# Tuning an antibody against ribosomal protein uL29

The starting design is an antibody Fv that sits mainly against the N-terminal stretch of its target, large ribosomal subunit protein uL29 from unclassified Candidatus Omnitrophota. All structures and binding effects here are computed, not measured.

Target sequence: MLKTPELRNLSRQELNEKVEALKKSLFEIRSQGASGRIEKPSRIKETRRDIARILTILQEKKEK

Starting design: VH: QVQLVQSGAEVKKPGASVKVSCKASGYTFTHFLLHWVRQAPGQGLEWMGRIDPSDGEAKYAPRLQDRVTMTRDTSTSTVYMELSSLRSEDTAVYYCARLGKEKGGKAYWGQGTTVTVSS VL: DVVMTQSPLSLPVTLGQPASISCKSSQSVVDSDGYEFLNWFQQRPGQSPRRLIYEGSIRDSGVPDRFSGSGSGTDFTLKISRVEAEDVGVYYCMQEAQLPYTFGQGTRLEIK

Co-folded model of the target and the binder:
Amino acid sequence: MLKTPELRNLSRQELNEKVEALKKSLFEIRSQGASGRIEKPSRIKETRRDIARILTILQEKKEK
Amino acid sequence: QVQLVQSGAEVKKPGASVKVSCKASGYTFTHFLLHWVRQAPGQGLEWMGRIDPSDGEAKYAPRLQDRVTMTRDTSTSTVYMELSSLRSEDTAVYYCARLGKEKGGKAYWGQGTTVTVSS
Amino acid sequence: DVVMTQSPLSLPVTLGQPASISCKSSQSVVDSDGYEFLNWFQQRPGQSPRRLIYEGSIRDSGVPDRFSGSGSGTDFTLKISRVEAEDVGVYYCMQEAQLPYTFGQGTRLEIK
Repeated sequence: MLKTPELRNLSRQELNEKVEALKKSLFEIRSQGASGRIEKPSRIKETRRDIARILTILQEKKEK
Repeated sequence: QVQLVQSGAEVKKPGASVKVSCKASGYTFTHFLLHWVRQAPGQGLEWMGRIDPSDGEAKYAPRLQDRVTMTRDTSTSTVYMELSSLRSEDTAVYYCARLGKEKGGKAYWGQGTTVTVSS
Repeated sequence: DVVMTQSPLSLPVTLGQPASISCKSSQSVVDSDGYEFLNWFQQRPGQSPRRLIYEGSIRDSGVPDRFSGSGSGTDFTLKISRVEAEDVGVYYCMQEAQLPYTFGQGTRLEIK
């Protein structure tokens, strides 16, 4: 789980790289579910929350 | 290994400009914000602003916004802070700092650059 | 602007005794997830500042465990469990919750 204070001192480049990595992870988890494998609901929730935090920080950087 | 090395001391007259450099090494320059903080003699710390070295975007303290410009050069891993229309109250030590960190890391500060504004 | 108020401004301490520094913010420096955007810095005489604590309570790498941060919302405390001679200097709190980022006025720690 990524902490918001640490994210605010990362560059836009680093934040975008993290979002893309998390999206890949979420896609892989969903592919496991489609194949009938058991998946952890908490991993999905945590990954979505981390993506949302980073996107919020990226939006804050766009202001001004 | 991480190092922030600043340019040398400057003496300026009121109304002039000063440009201080901060060269980063030992990490991926474009991954972390760099902050500028100044300290007048015998006084506390004042945050001046920060720059994102990946795209050059900066945020400034409102008190200084009209006089400060922060830029970077990715080919030399260097950020710059330029303060114009200097006044005697701009006499200070100017620091650059990386406050973000890798897991298990820490913050890093430059050695400071003394700028003296006198008539 | 978020005003950061430190107390005391001058703190004489006997070697080996604890020290405590207060930092109060004019607005909450905590986000909706409970993360504290509060840092503590130490500046030894003639040196650049050094971060001690980030996120209210987490020690930066290499900071001795005699330093601890606590608090939440608008009230934060830096504690030194046993003051050593090398702890002489000025201590600053700083908020990173909202722009412009702001420091407290500093607390000068001296050995008496």

Antibody residues are labelled heavy or light and numbered sequentially along each chain, rather than by an antibody numbering scheme.

Heavy CDR-H1 runs along the target loop from Asn9 to Ser11, pairing backbone with backbone, while CDR-H2 meets the following helix at target Arg12 and Gln13. Light Tyr35 and Phe37 cover the area around target Pro5, and light Asp33 forms salt bridges with target Arg49 and Arg53.

## Round 1: heavy position 33

Q: What does heavy p.Leu33Thr, in CDR-H1, do to the starting design?

A: It is predicted to weaken binding. Leucine rests against target Asn9 and Leu10, and its backbone hydrogen-bonds to that of Asn9. The variant has no reliable modelled pose, but the shorter, beta-branched threonine may cover this loop less well. Leucine stays.

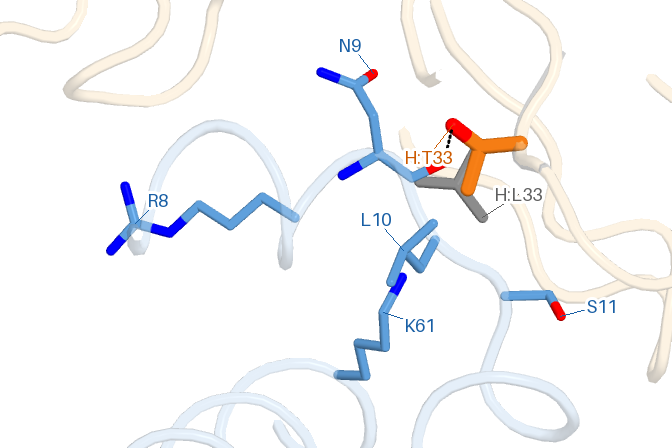
Heavy p.Leu33Thr, with the old side chain in gray, the new one in orange, and target Arg8, Asn9, Leu10, Ser11 and Lys61 in blue. Here and below, any dashes link polar atoms that lie close in one sampled model; a bond that most other predictions lack is treated as absent in the text.

## Round 2: heavy position 99

Q: How does heavy p.Leu99Lys fare in CDR-H3?

A: It scores below the starting design and is dropped. Leucine only grazes target Asn9, and lysine cannot be placed with confidence, so the contacts do not explain the loss.

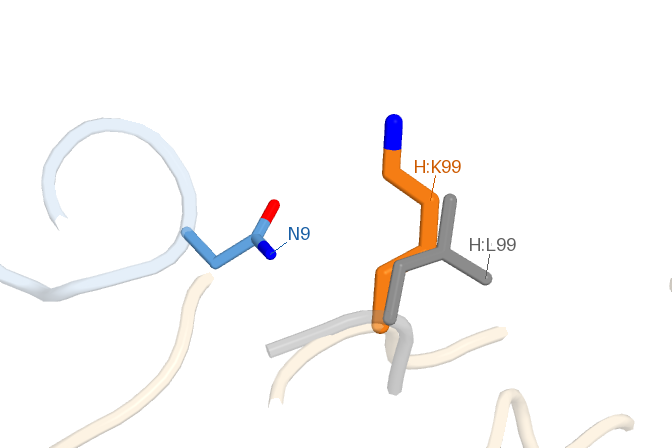
Heavy p.Leu99Lys beside target Asn9.

## Round 3: heavy position 35

Q: What follows from heavy p.His35Leu, at the end of CDR-H1?

A: The variant underperforms the starting design in silico, so histidine remains. Heavy His35 hydrogen-bonds to target Asn9. Although the new pose is uncertain, a leucine side chain cannot make that bond, which could leave the asparagine short of a polar partner.

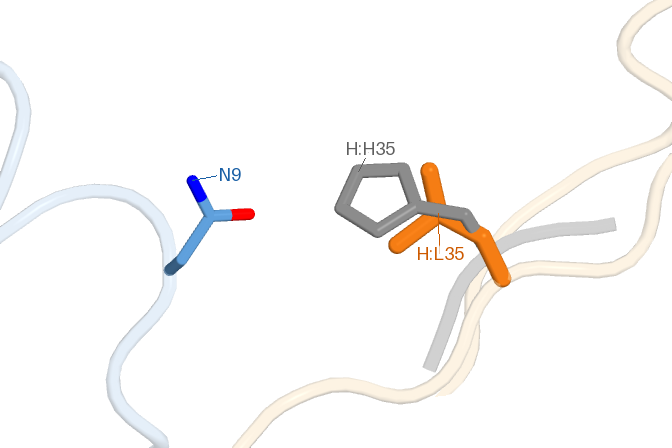
Heavy p.His35Leu with target Asn9.

## Round 4: heavy position 54

Q: What is the effect of heavy p.Ser54Ala in CDR-H2?

A: The predicted effect is negative. Serine lies against target Gln13 and hydrogen-bonds to its backbone, near the start of a helix, where backbone amides often need outside partners. No dependable pose emerges for alanine, but the missing hydroxyl is a plausible cause. Serine is retained.

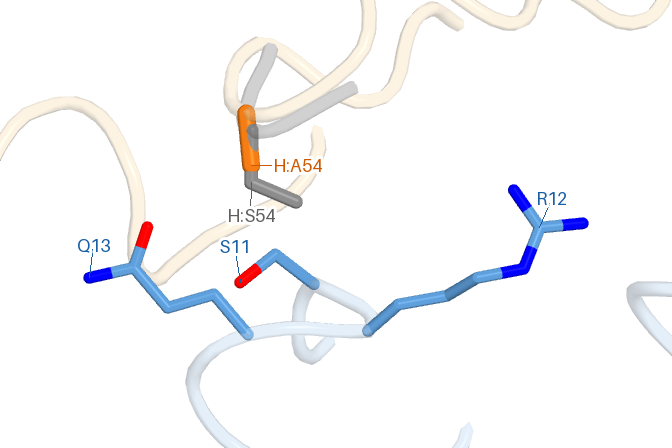
Heavy p.Ser54Ala near target Ser11, Arg12 and Gln13.

## Round 5: light position 35

Q: How does light p.Tyr35Leu, in CDR-L1, compare with the starting design?

A: It is inferior by the score and is set aside. Tyrosine presses against target Lys3 and Pro5, and aromatic rings often pair well with proline. Leucine may offer a poorer surface, though its placement is unresolved.

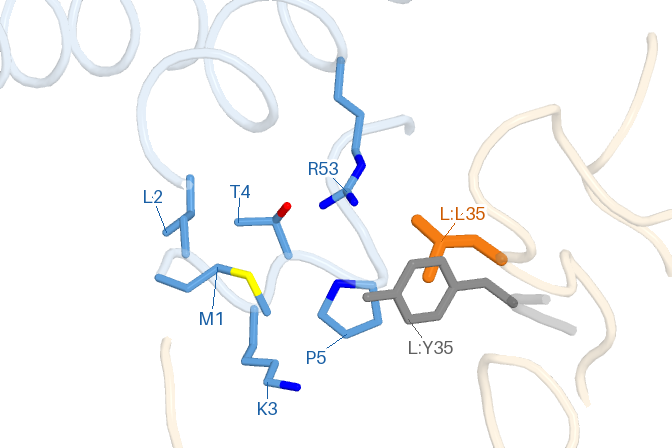
Light p.Tyr35Leu with target Met1 through Pro5 and Arg53.

## Round 6: heavy position 31

Q: What happens with heavy p.His31Ser in CDR-H1?

A: It outperforms the starting design in silico. Like histidine, serine bonds through its backbone to target Ser11 and touches target Glu14. It also adds a hydrogen bond to Glu14, which may account for the gain. This variant becomes the best design so far.

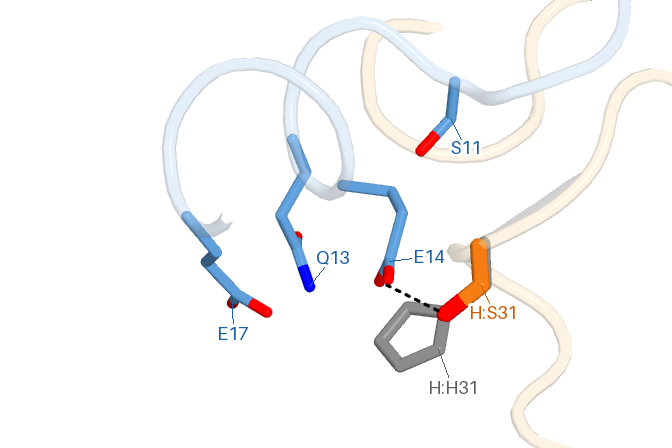
Heavy p.His31Ser among target Ser11, Gln13, Glu14 and Glu17.

## Round 7: heavy position 33

Q: With heavy Ser31 in place, what does heavy p.Leu33Asn do?

A: It scores about level with the best design so far. Asparagine preserves leucine's contacts with target Asn9, gives up the packing against target Leu10, and hydrogen-bonds to the backbone of target Arg8. Elsewhere, heavy Asp52 gains a salt bridge to target Lys61, and light Glu55 settles against target Glu6. Gains and losses may roughly cancel, and the substitution is not carried forward.

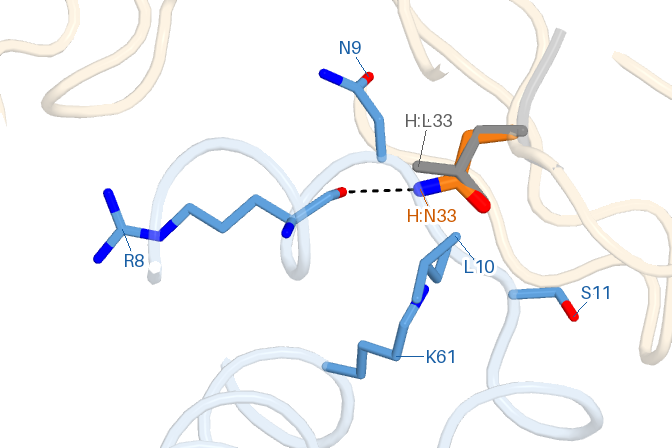
Heavy p.Leu33Asn beside target Arg8 through Ser11 and Lys61.

## Round 8: heavy position 54

Q: How does the design respond to heavy p.Ser54Met?

A: Predicted binding weakens sharply, and serine stays. Methionine lacks the hydroxyl that suits the backbone of target Gln13, and its length may crowd the start of the helix. Without a trustworthy pose, that remains an inference.

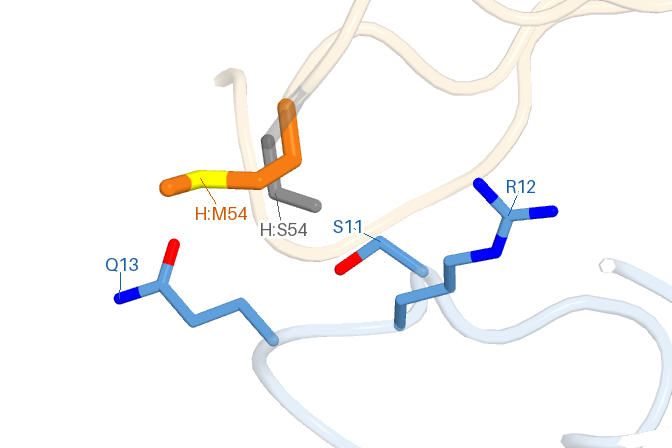
Heavy p.Ser54Met with target Ser11, Arg12 and Gln13.

## Round 9: heavy position 100

Q: What comes of heavy p.Gly100Lys in CDR-H3?

A: It scores far below the best design so far and is discarded. Glycine makes only glancing contact with target Asn9, and the variant's pose is uncertain, so contacts reveal little. Perhaps the loop needs glycine's flexibility or has no room for a long, charged side chain.

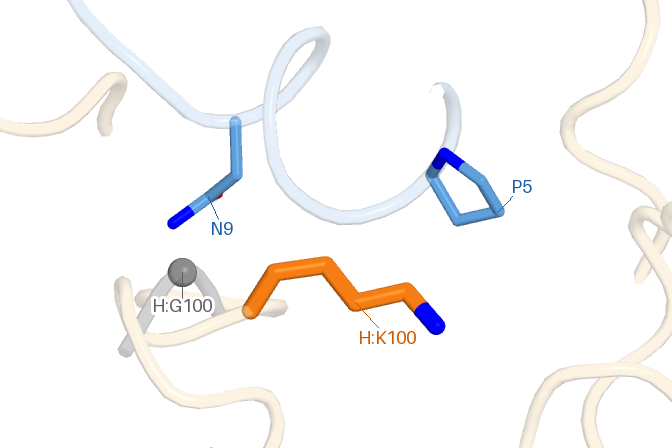
Heavy p.Gly100Lys near target Pro5 and Asn9.

## Round 10: heavy position 33

Q: Where does heavy p.Leu33His rank?

A: It is superior by the score to the best design so far, and joins heavy Ser31. Histidine retains the backbone pairing and packing with target Asn9. In place of leucine's packing against target Leu10, it hydrogen-bonds to the backbones of target Arg8 and Leu10, and also to target Lys61. Heavy Asp52 gains a salt bridge to that lysine as well.

That bridge also appears with asparagine, which brings no net gain. The likelier advantage is therefore histidine's compact polar ring, which reaches both the loop backbone and the lysine.

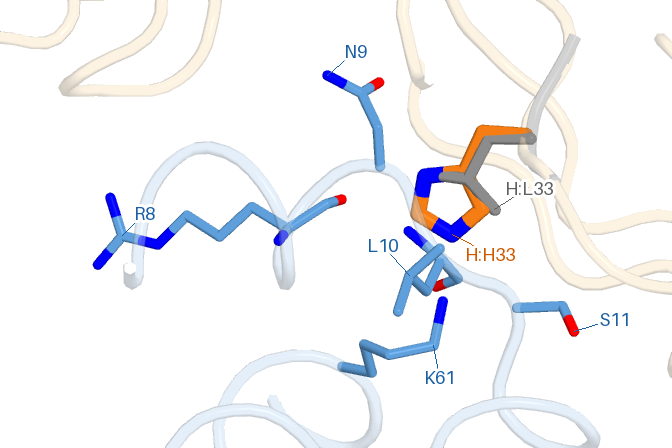
Heavy p.Leu33His with target Arg8 through Ser11 and Lys61.

## Round 11: light position 33

Q: What does light p.Asp33Gly do in CDR-L1?

A: The predicted effect is strongly negative, so aspartate is kept. In the best design so far, it forms a salt bridge with target Arg53. The variant cannot be positioned reliably, but glycine removes a charge that complements this basic patch and may also loosen the loop.

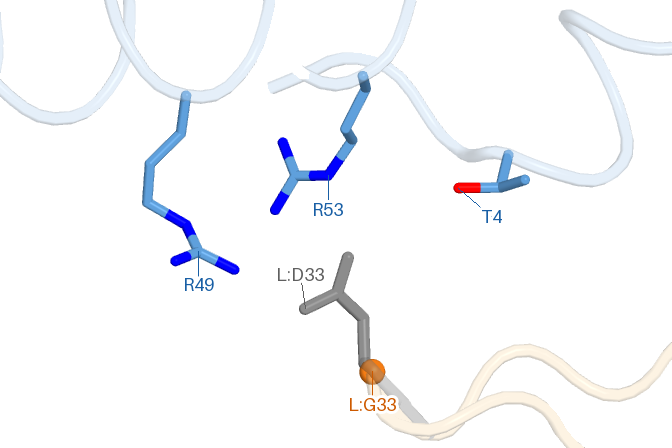
Light p.Asp33Gly, laid onto the earlier design's pose, with target Thr4, Arg49 and Arg53.

## Round 12: heavy position 31

Q: How does heavy p.Ser31Lys fare?

A: It is predicted to strengthen binding. Lysine keeps the backbone bonds to target Ser11 and still lies against target Glu14, but loses serine's hydrogen bond to it. The contacts alone do not explain the gain. Attraction between opposite charges may help, although no salt bridge is modelled. The best design so far now carries heavy Lys31 and His33.

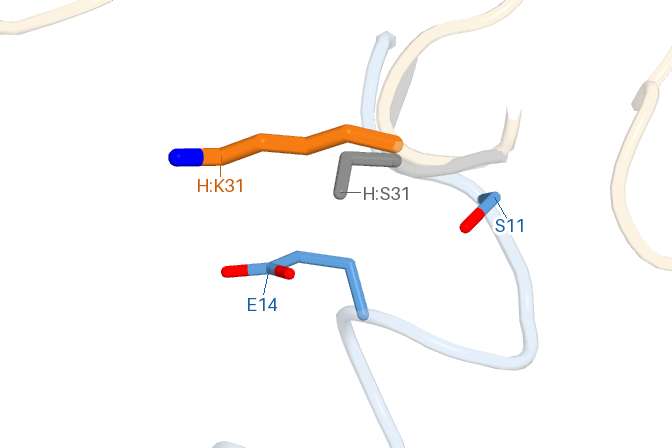
Heavy p.Ser31Lys beside target Ser11 and Glu14.

## Round 13: heavy position 54

Q: What happens when heavy p.Ser54Glu adds an acid to CDR-H2?

A: The variant underperforms by a wide margin in silico and is dropped. Serine's bond to the backbone of target Gln13 may depend on a short reach, which glutamate would overshoot. The new charge also comes close in sequence to heavy Asp52 and Asp55. No reliable pose is available to check either idea.

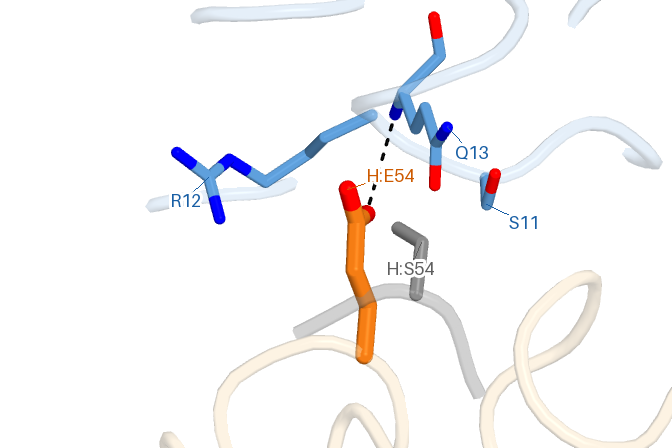
Heavy p.Ser54Glu near target Ser11, Arg12 and Gln13.

## Round 14: light position 97

Q: What is the effect of light p.Ala97Gly in CDR-L3?

A: The predicted effect is about neutral. Both residues hydrogen-bond to target Arg8 through their own backbone, which probably makes the methyl group dispensable. New contacts, light Asp31 against target Thr4 and light Glu55 against target Glu6, bring no clear advantage. Alanine stays.

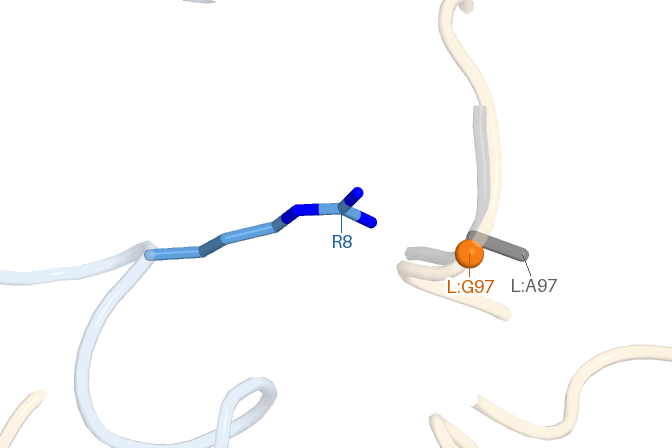
Light p.Ala97Gly with target Arg8.

## Round 15: light position 35

Q: How does light p.Tyr35Leu behave alongside heavy Lys31 and His33?

A: It scores below the best design so far, and tyrosine remains. This time leucine can be placed, and it touches target Lys3 and Pro5 just as tyrosine does. With the partners unchanged, the difference may lie in the fit of a broad, flat ring.

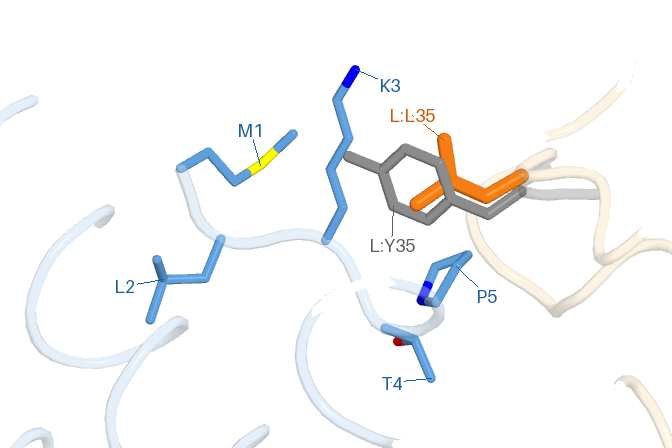
Light p.Tyr35Leu beside target Met1 through Pro5.

## Round 16: heavy position 33

Q: What does exchanging rings through heavy p.His33Tyr do?

A: It is predicted to weaken binding greatly, so histidine is retained. Tyrosine yields no dependable pose. Its larger ring probably cannot fit against target Asn9 while reproducing histidine's hydrogen bonds to target Arg8, Leu10 and Lys61.

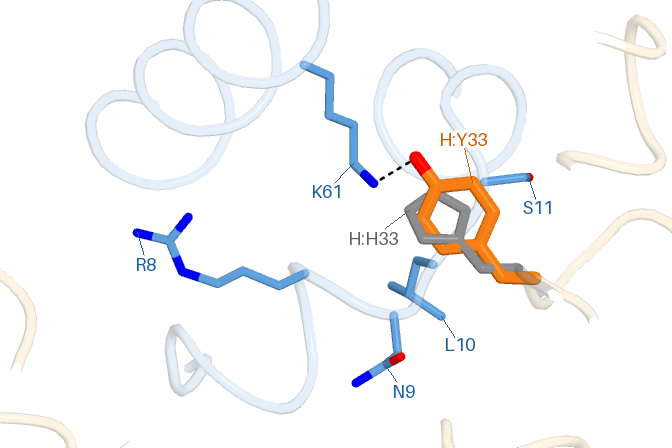
Heavy p.His33Tyr with target Arg8 through Ser11 and Lys61.

## The best design overall

Final sequence: VH: QVQLVQSGAEVKKPGASVKVSCKASGYTFTKFHLHWVRQAPGQGLEWMGRIDPSDGEAKYAPRLQDRVTMTRDTSTSTVYMELSSLRSEDTAVYYCARLGKEKGGKAYWGQGTTVTVSS VL: DVVMTQSPLSLPVTLGQPASISCKSSQSVVDSDGYEFLNWFQQRPGQSPRRLIYEGSIRDSGVPDRFSGSGSGTDFTLKISRVEAEDVGVYYCMQEAQLPYTFGQGTRLEIK

The best design comes from round 12 and differs from the start by heavy p.His31Lys + p.Leu33His. It scores far above the starting design, and its interface is predicted with moderate confidence.

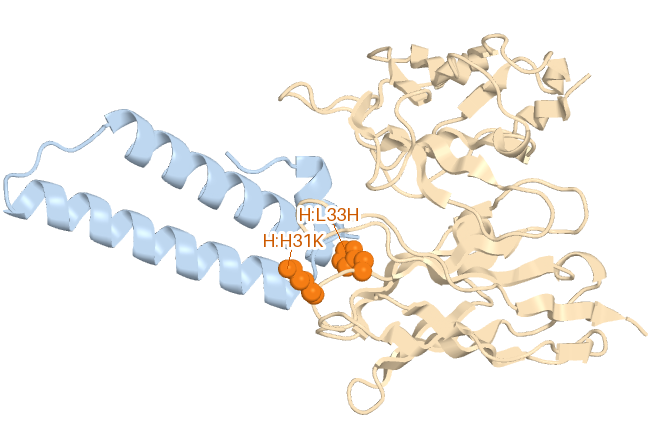
The final complex, with the target in pale blue, the antibody in pale orange, and the changed side chains, heavy Lys31 and His33, as orange spheres.

## What this target wants from a binder

The predictions favor a CDR-H1 that follows the target backbone from Arg8 to Ser11 with well-placed polar groups. At heavy position 33, histidine does best, asparagine matches leucine, and threonine and tyrosine each lose ground. At heavy position 31, beside target Glu14, lysine is preferred to serine, and serine to histidine. Heavy His35 is favored over leucine as a partner for target Asn9.

Around that core, the predictions favor the small hydroxyl side chain of heavy Ser54 at target Gln13, the aromatic light Tyr35 over target Lys3 and Pro5, and the acidic light Asp33 facing target Arg49 and Arg53. Light position 97 works through its backbone and accepts alanine or glycine. Heavy Asp55 and light Glu55 form modelled salt bridges with target Arg12 and Lys3, respectively, but their importance is untested.

The computed results argue against lysine at heavy positions 99 and especially 100. The other large predicted penalties come from long side chains at heavy position 54, tyrosine at heavy position 33, and glycine in place of light Asp33.